Client: The target is the McjB C-terminal domain-containing protein from Sphingomonadaceae: MLHRAFCRSAGRLIAFLEHNRGGNSDGEKLKFPYSRLFPQNCCEGVSAIFSILLAEKYGLKDVAIIRGTDPGPYEHHFWVRAGGRIYDLTAQQFGGLEPVFGALEHPLAVKFSDQTERGETDAVDRDEIIALYHRDIIPF

The starting minibinder is: MALSRSEQLARLAELLEEYVPGFDPDSPEFKAEGERFLRLFPRNPDVTVEDFVETVRFRQRRRRRR

A model of the two together, with the target as the first chain:
């Protein structure tokens, strides 16, 4: 089913982002706000990349970036809803969590209880992401 | 010393005047990013002022191209 393919793509993207943030070889191939600290502090950009590439690779129309807000400290966290399932490639920044691959509900939905859908974001360059994907630089 | 959030944002704006030509210190986008940075910086030793400057510059360029 599509969610298994999305999980494989998520895994490839996570591995790329871990290598990209700094390292032992070719340097940073993709730079966006806080990308050097992945998975910390870059949830908006990562969610955007994942949603862009889901649309580009799979033709998916049912994809949205979700901004969740914790109303107590007024902190935001971003993730993706795709095909009715939740994907959060930066959830591991929170202690005791793993990345979320196709869950029916976000494990932190109670914490980030005020949720809105986002259309576009300035956290990444869409044309750059698509180009890097077609050049086989971003595996997906 | 205990600077107010408004004073902290003003100091960030002064920094940005040097490094991000044409940013708007009164924009909601700067204020939101500045408040986010001010919450992150004390809690996360890996977050730097350079990260903040680069973020503001990046987002500004994306908005101007739209």
């Amino acid at each position: 089913m599509l969610h298994r393919a999305f999980c494989r793509s998520a895994g490839r993207l996570i591995a790329f982002l871990e290598h990209n943030r700094g390292g032992n070889s070719d340097g940073e191939k993709l730079k966006f706000p806080y990308s050097r600290l992945f998975p910390q502090n870059c949830c908006e950009g990562v969610s955007a990349i994942f949603s862009i590439l889901l649309a580009e690779k799979y033709g998916l129309k049912d994809v949205a970036i979700i901004r969740g807000t914790d109303p107590g400290p007024y902190e935001h966290h971003f993730w993706v809803r795709a095909g009715g399932r939740i994907y959060d490639l930066t959830a591991q920044q929170f202690g005791g969590l793993e990345p979320v691959f196709g869950a029916l509900e976000h494990p932190l939905a109670v914490k980030f209880s005020d949720q809105t859908e986002r259309g576009e974001t300035d956290a990444v360059d869409r044309d750059e992401i698509i180009a890097l994907y077609h050049r086989d630089i971003i595996p997906f | 010393m205990a600077l107010s959030r408004s004073e902290q944002l003003a100091r960030l704006a002064e920094l940005l005047e040097e490094y991000v030509p044409g940013f708007d210190p009164d924009s909601p986008e700067f204020k939101a990013e500045g408040e986010r940075f001010l919450r992150l910086f004390p809690r996360n030793p890996d977050v730097t002022v350079e990260d903040f400057v680069e973020t503001v510059r990046f987002r500004q360029r994306r908005r101007r191209r739209r």

Where does it sit?

Consultant: Its second and third helices face mostly target loops, including F32 to N41 and the acidic stretch from E120 to D125. All structures and binding changes here are predictions, with nothing measured. Mutated positions are the binder's, and the residues they touch are the target's.

Client: Round 1 is E to P at position 33, which grazes Y34, and R to N at 39, which grazes P73 to E75. What happens to the complex's strength?

Consultant: It is predicted to weaken, with no reliable placement. Proline may disrupt the second helix, though neither mutation is tested alone.

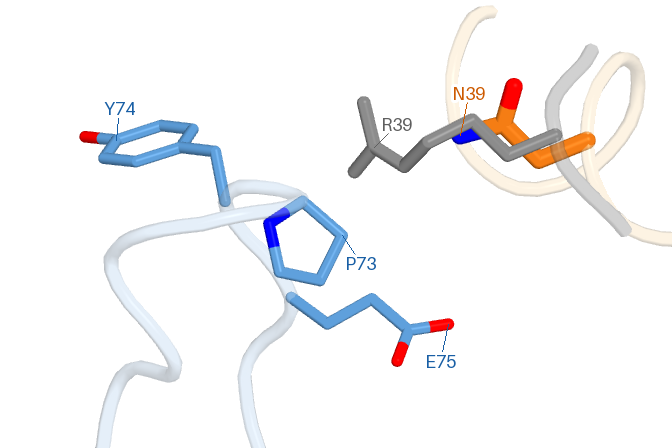
R to N at 39 near target P73, Y74 and E75, with old side chains gray, new ones orange and target residues blue. In every panel, a dashed line is a polar contact in that particular model; the text follows the consensus of the predictions, so the two can differ.

Client: Round 2 is R to Q at 36, which touches Y34 and hydrogen-bonds to N41's backbone, and F to K at 37, which brushes Y34. Is binding compromised?

Consultant: Yes, severely in the prediction. The pose is uncertain, but lysine may be a poor substitute for a ring beside Y34.

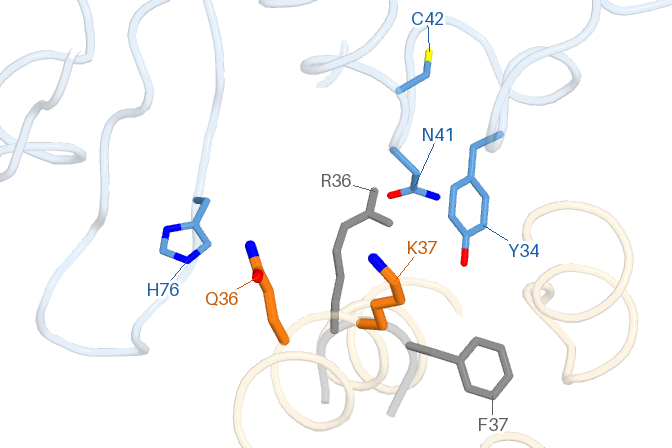
R to Q at 36 and F to K at 37, overlaid on the earlier pose, near target Y34 and N41.

Client: Round 3 is D to E at 46, T to I at 48, R to Y at 59 and R to I at 63. Position 46 hydrogen-bonds to target R36, which 48 skims; both arginines salt-bridge D122, and 59 also E44. Does it hold tighter?

Consultant: Seemingly not; its predicted grip loosens greatly. No dependable pose emerges, perhaps because two positive charges facing acids disappear.

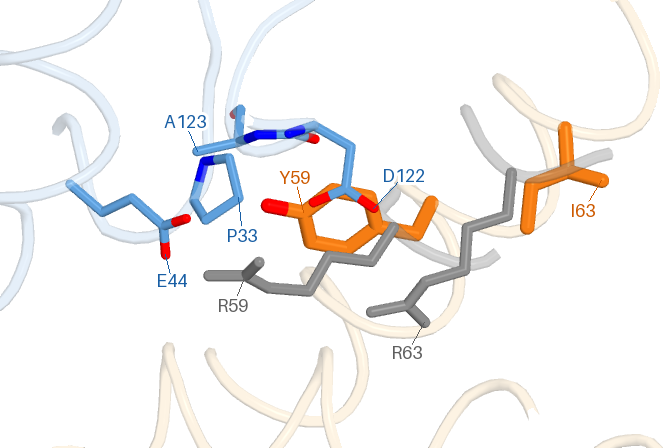
R to Y at 59 and R to I at 63 near target E44 and D122.

Client: Round 4 is D to N at 51, which meets Y34 and salt-bridges target R36, and R to S at 59, partner of E44 and D122. Does it hold differently?

Consultant: Yes, it is predicted to lose hold badly, without settling anywhere. Neutralising both charge pairings is a plausible cause.

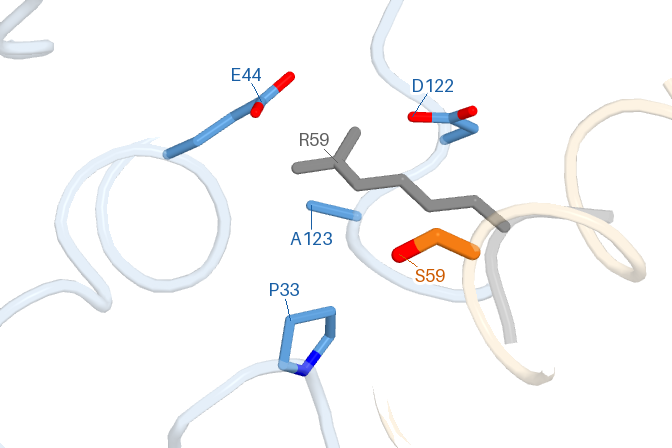
R to S at 59 near target E44 and D122.

Client: Round 5 is R to W at 39, lightly touching P73 to E75, and L to S at 40, resting on N41. Better or worse binder?

Consultant: Neither; it is computed to stay comparable, so the start remains the running best. Tryptophan leans on E75 and serine hydrogen-bonds to N41, perhaps offsetting binder R43's lost salt bridge to E75.

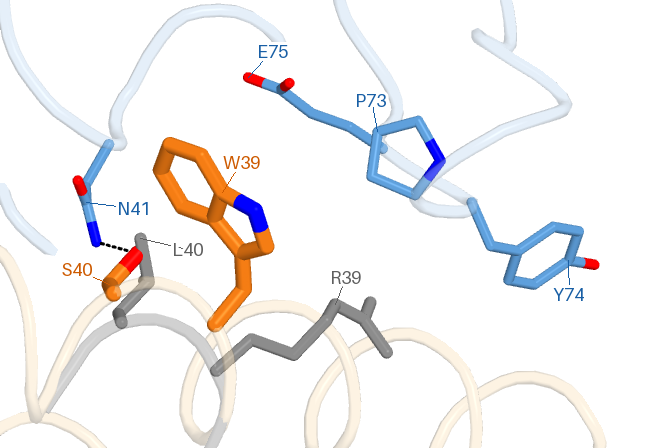
R to W at 39 and L to S at 40 near target N41 and E75.

Client: Round 6 is D to L at 51, E to D at 54, F to R at 58 and R to N at 62. Position 51 pairs with target R36, 54 lacks steady contact, 58 covers F32, P33, A123 and V124, and 62 pairs with D125. Summarise the consequence.

Consultant: Greatly reduced predicted binding, with no trustworthy pose. Losing salt bridges while putting charge against a hydrophobic patch could explain it.

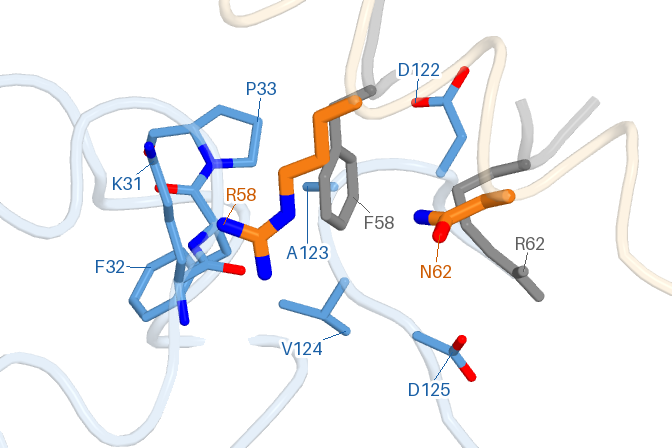
F to R at 58 and R to N at 62, overlaid on the earlier pose, near target F32 and D125.

Client: Round 7 is T to W at 48, skimming target R36, and R to Y at 59, bridging E44 and D122. What happens to the strength?

Consultant: It falls sharply in the model, and placement is uncertain. Either added bulk or lost charge could be responsible.

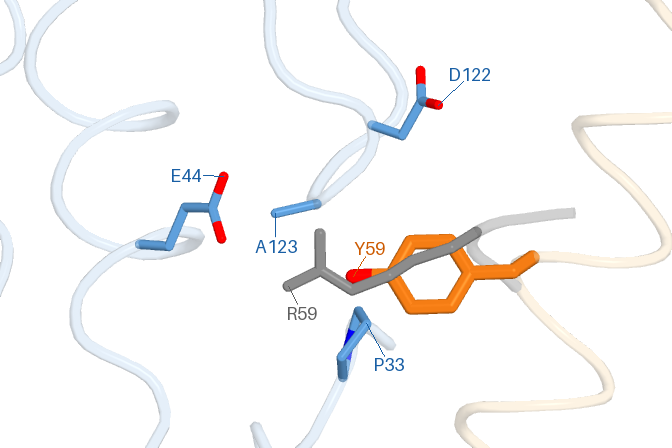
R to Y at 59 near target E44 and D122.

Client: Round 8 is A to E at 32 and R to K at 65, neither in steady contact. Is binding compromised?

Consultant: No, it's a predicted improvement and becomes the running best. Neither new residue makes steady contact, so the cause is unclear, although binder R39 now salt-bridges E75 and binder R36 rests against N41.

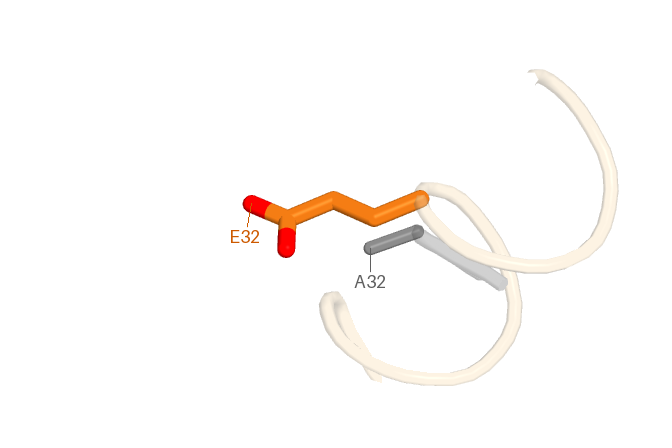
A to E at 32, with no target residue close enough to draw.

Client: Round 9 is R to S at 36, against N41, and V to A at 47, against L37. Does it hold tighter?

Consultant: Seemingly yes, by a large predicted margin, and both mutations carry forward. Serine hydrogen-bonds to N41, including through backbone, while alanine only grazes L37 and target R36. Binder F37 settles against Y34 and L40 against Q40, though R39 loses its salt bridge. Smaller side chains may let the helix seat closer.

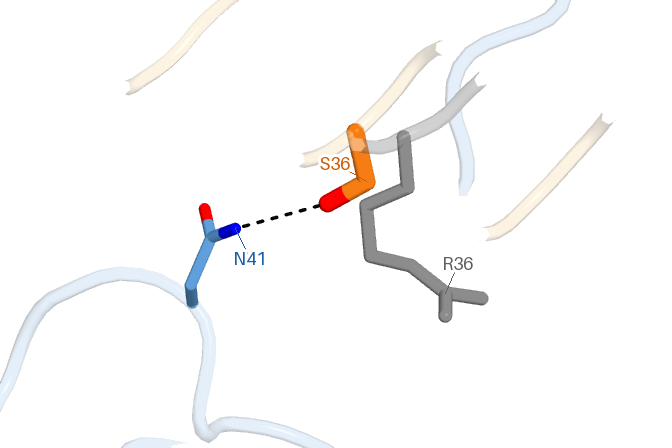
R to S at 36 beside target N41.

Client: Round 10 is P to V at 25, P to A at 42, D to E at 46 and R to E at 61. Only 46 has steady contact, a backbone hydrogen bond to target R36. Does it hold differently?

Consultant: Yes, it is expected to hold better and becomes the running best. Glutamate 46 keeps that bond and reaches R21 for a salt bridge. That may help, but it isn't isolated. Meanwhile binder E29 comes near the like-charged D122, and binder E32 loses a hydrogen bond to H76.

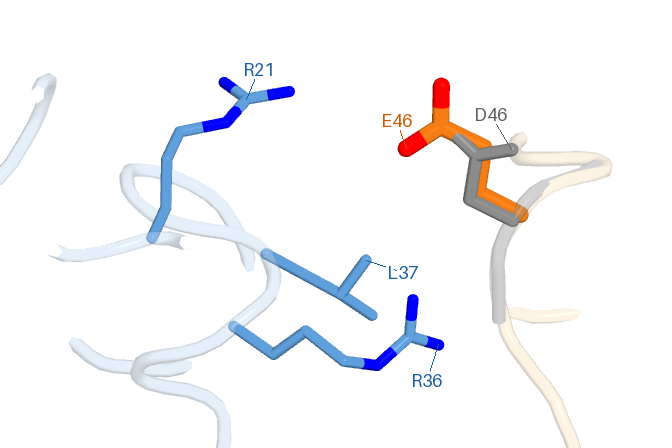
D to E at 46 near target R21 and R36.

Client: Round 11 is E to A at 32, S to E at 36, F to L at 58 and R to A at 64. The first three touch Y74, N41 and the hydrophobic patch respectively; 64 has no steady partner. Better or worse?

Consultant: A much worse binder, by prediction. The Y74 contact and serine's hydrogen bonds vanish, and binder R62 leaves D125. Leucine touches only K31 and F32, apparently unable to span the patch.

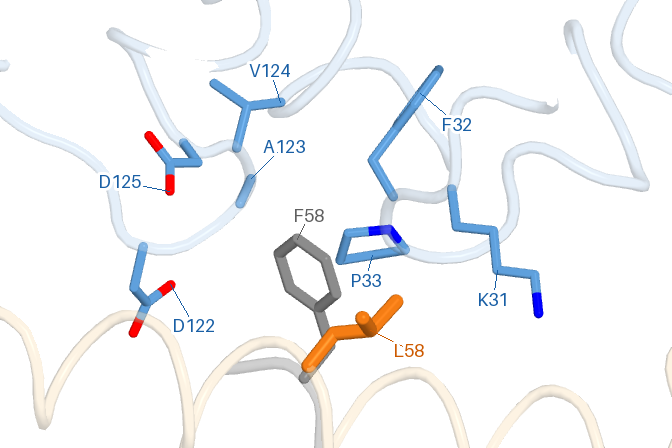
F to L at 58 near target F32, P33, A123 and V124.

Client: Round 12 is S to Y at 36, L to N at 40, D to I at 51 and R to N at 59. Positions 36 and 40 meet N41, 51 pairs with target R36, and 59 with E44 and D122. Summarise the consequence.

Consultant: Sharply reduced predicted binding, with no credible pose. Tyrosine may crowd N41 just as the salt bridges go.

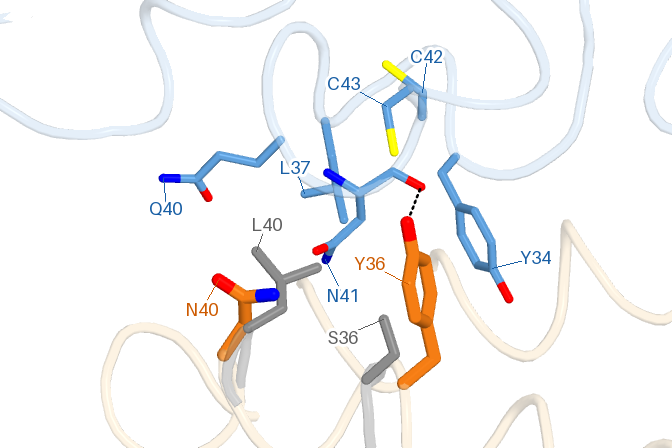
S to Y at 36 and L to N at 40 near target Q40 and N41.

Client: Round 13 is F to V at 37 and F to L at 52, both touching Y34, F to W at 58, on the patch, and R to H at 59, bridging E44 and D122. What happens to the strength?

Consultant: It drops steeply in the model. Tryptophan still covers the patch and histidine hydrogen-bonds to D122, but valine leaves Y34 and binder S36 releases N41. The second helix may be unseated.

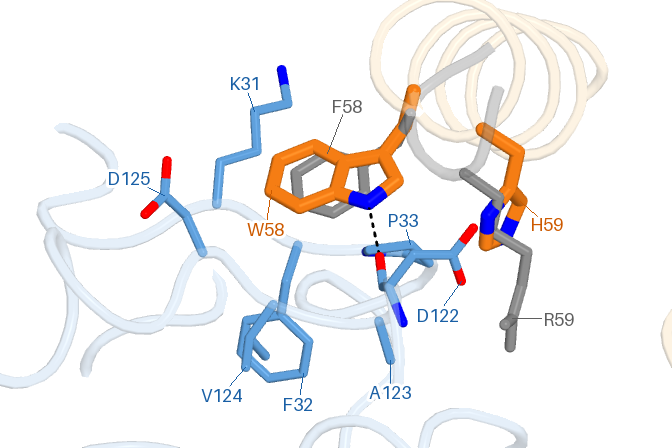
F to W at 58 and R to H at 59 near target F32 and D122.

Client: Round 14 is E to D at 46, T to S at 55, F to Y at 58 and R to Q at 59. They touch, respectively, R21 and R36; P33 and Y34; the patch; and E44 and D122. Is binding compromised?

Consultant: No, it's predicted to match the running best, which stays. Salt bridges from 46 and 59 disappear, but serine keeps its contacts, tyrosine covers the patch and hydrogen-bonds to D125's backbone, and binder R66 pairs with D122. Those gains may compensate.

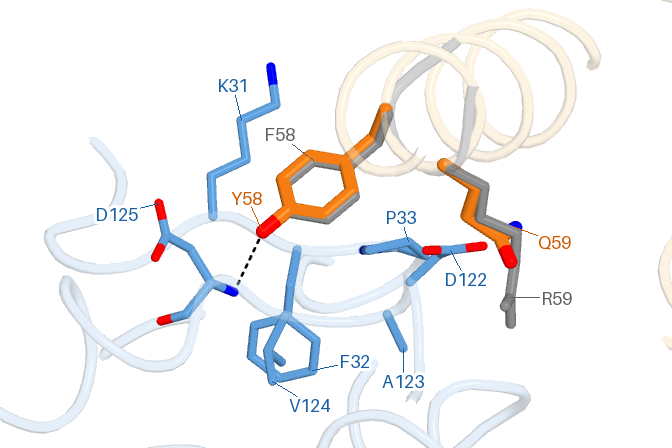
F to Y at 58 and R to Q at 59 near target P33, D122 and D125.

Client: Round 15 is F to Y at 37, on Y34; E to G at 46, paired with R21; T to A at 55, on P33 and Y34; and F to L at 58, on the patch. Does it hold tighter?

Consultant: Seemingly not; the modelled grip loosens greatly. Alanine keeps its contacts, but tyrosine leaves Y34, glycine loses R21, and leucine again misses A123 and V124. Poorer packing probably contributes.

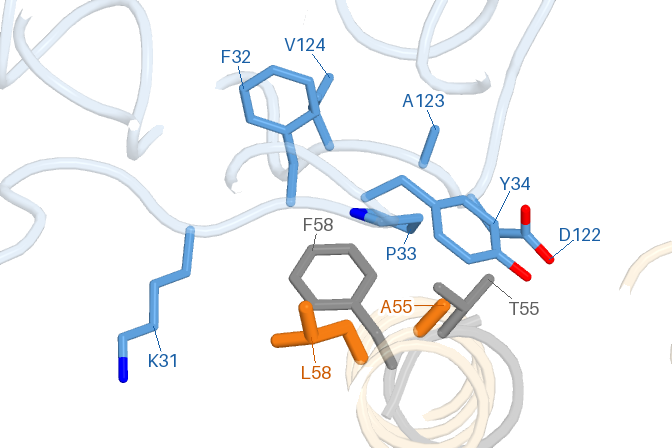
F to L at 58 and T to A at 55 near target F32, P33 and Y34.

Client: Round 16 is L to F at 40, on Y34, Q40 and N41; F to W at 58, on the patch; R to N at 62, paired with D125; and R to K at 66, paired with E120. Does it hold differently?

Consultant: Yes, predicted hold drops heavily, leaving no reliable pose. Crowding or lost charge at 62 might be why.

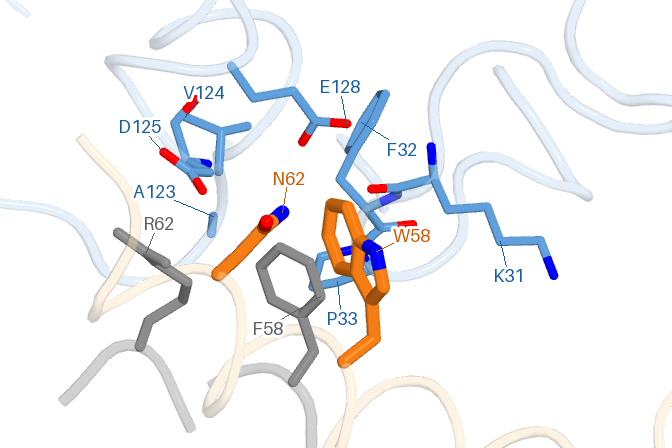
F to W at 58 and R to N at 62, overlaid on the earlier pose, near target F32 and D125.

Client: Round 17 is F to Y at 37, on Y34, and L to M at 40, on Y34, Q40 and N41. Better or worse?

Consultant: Much worse, as computed. Methionine trades Q40 for L37, tyrosine only brushes Y34, and binder S36 loses its backbone bond to N41. This spot may not accommodate even an added hydroxyl.

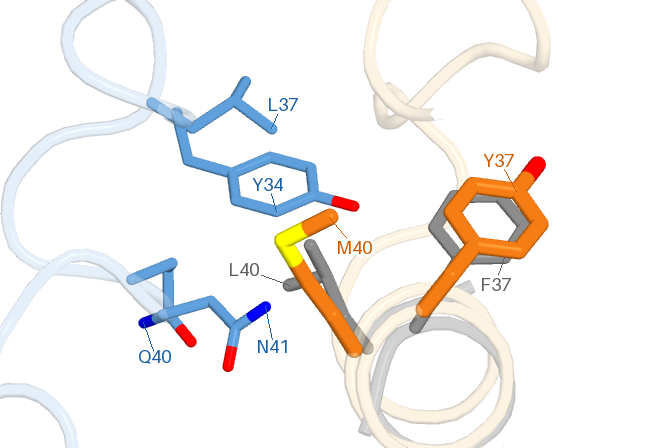
F to Y at 37 and L to M at 40 near target Y34 and N41.

Client: Round 18 is F to V at 37, on Y34, and E to D at 46, bonded to R21 and target R36. Summarise the consequence.

Consultant: Greatly reduced predicted binding. Valine scarcely reaches Y34, aspartate loses R21, and binder S36's backbone bond goes. Since round 14 tolerates that aspartate, valine is the likelier cause.

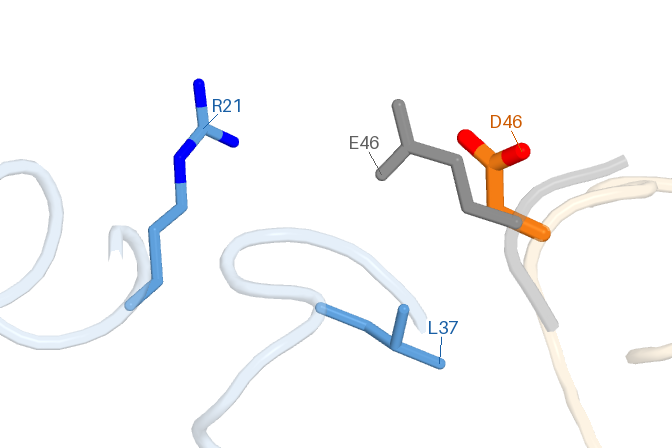
E to D at 46 near target R21 and L37.

Client: Which design is best overall?

Consultant: Round 10's, which includes the mutations from rounds 8 and 9 and is predicted to bind far better than the start: MALSRSEQLARLAELLEEYVPGFDVDSPEFKEEGESFLRLFARNPEATVEDFVETVRFRQERRRKR

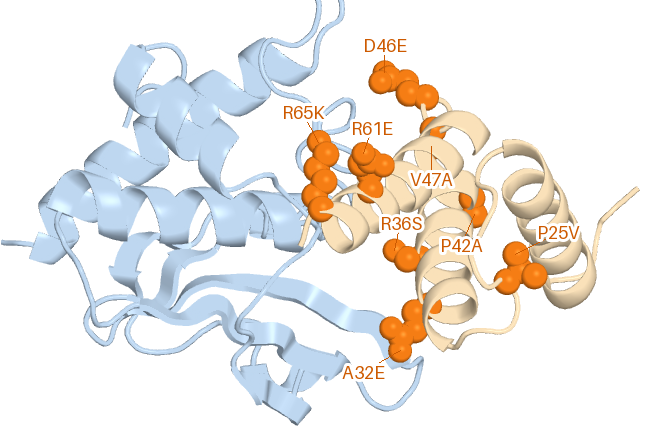
The final complex, target pale blue and binder pale orange, with side chains changed from the start as orange spheres.

Client: What does this target want?

Consultant: The predictions favor small, polar serine at binder position 36 for N41, phenylalanine at 37 for Y34, leucine at 40, and phenylalanine or perhaps tyrosine at 58 across F32, P33, A123 and V124. They favor acids at 46 and 51 facing target R21 and R36, and arginines at 59, 62, 63 and 66 facing the acidic stretch, though glutamine at 59 passes in one combination.

They disfavor replacing binder F37, long side chains at 36, leucine at 58, and removing several salt bridges without compensation. Every round combines mutations, so these preferences remain inferences.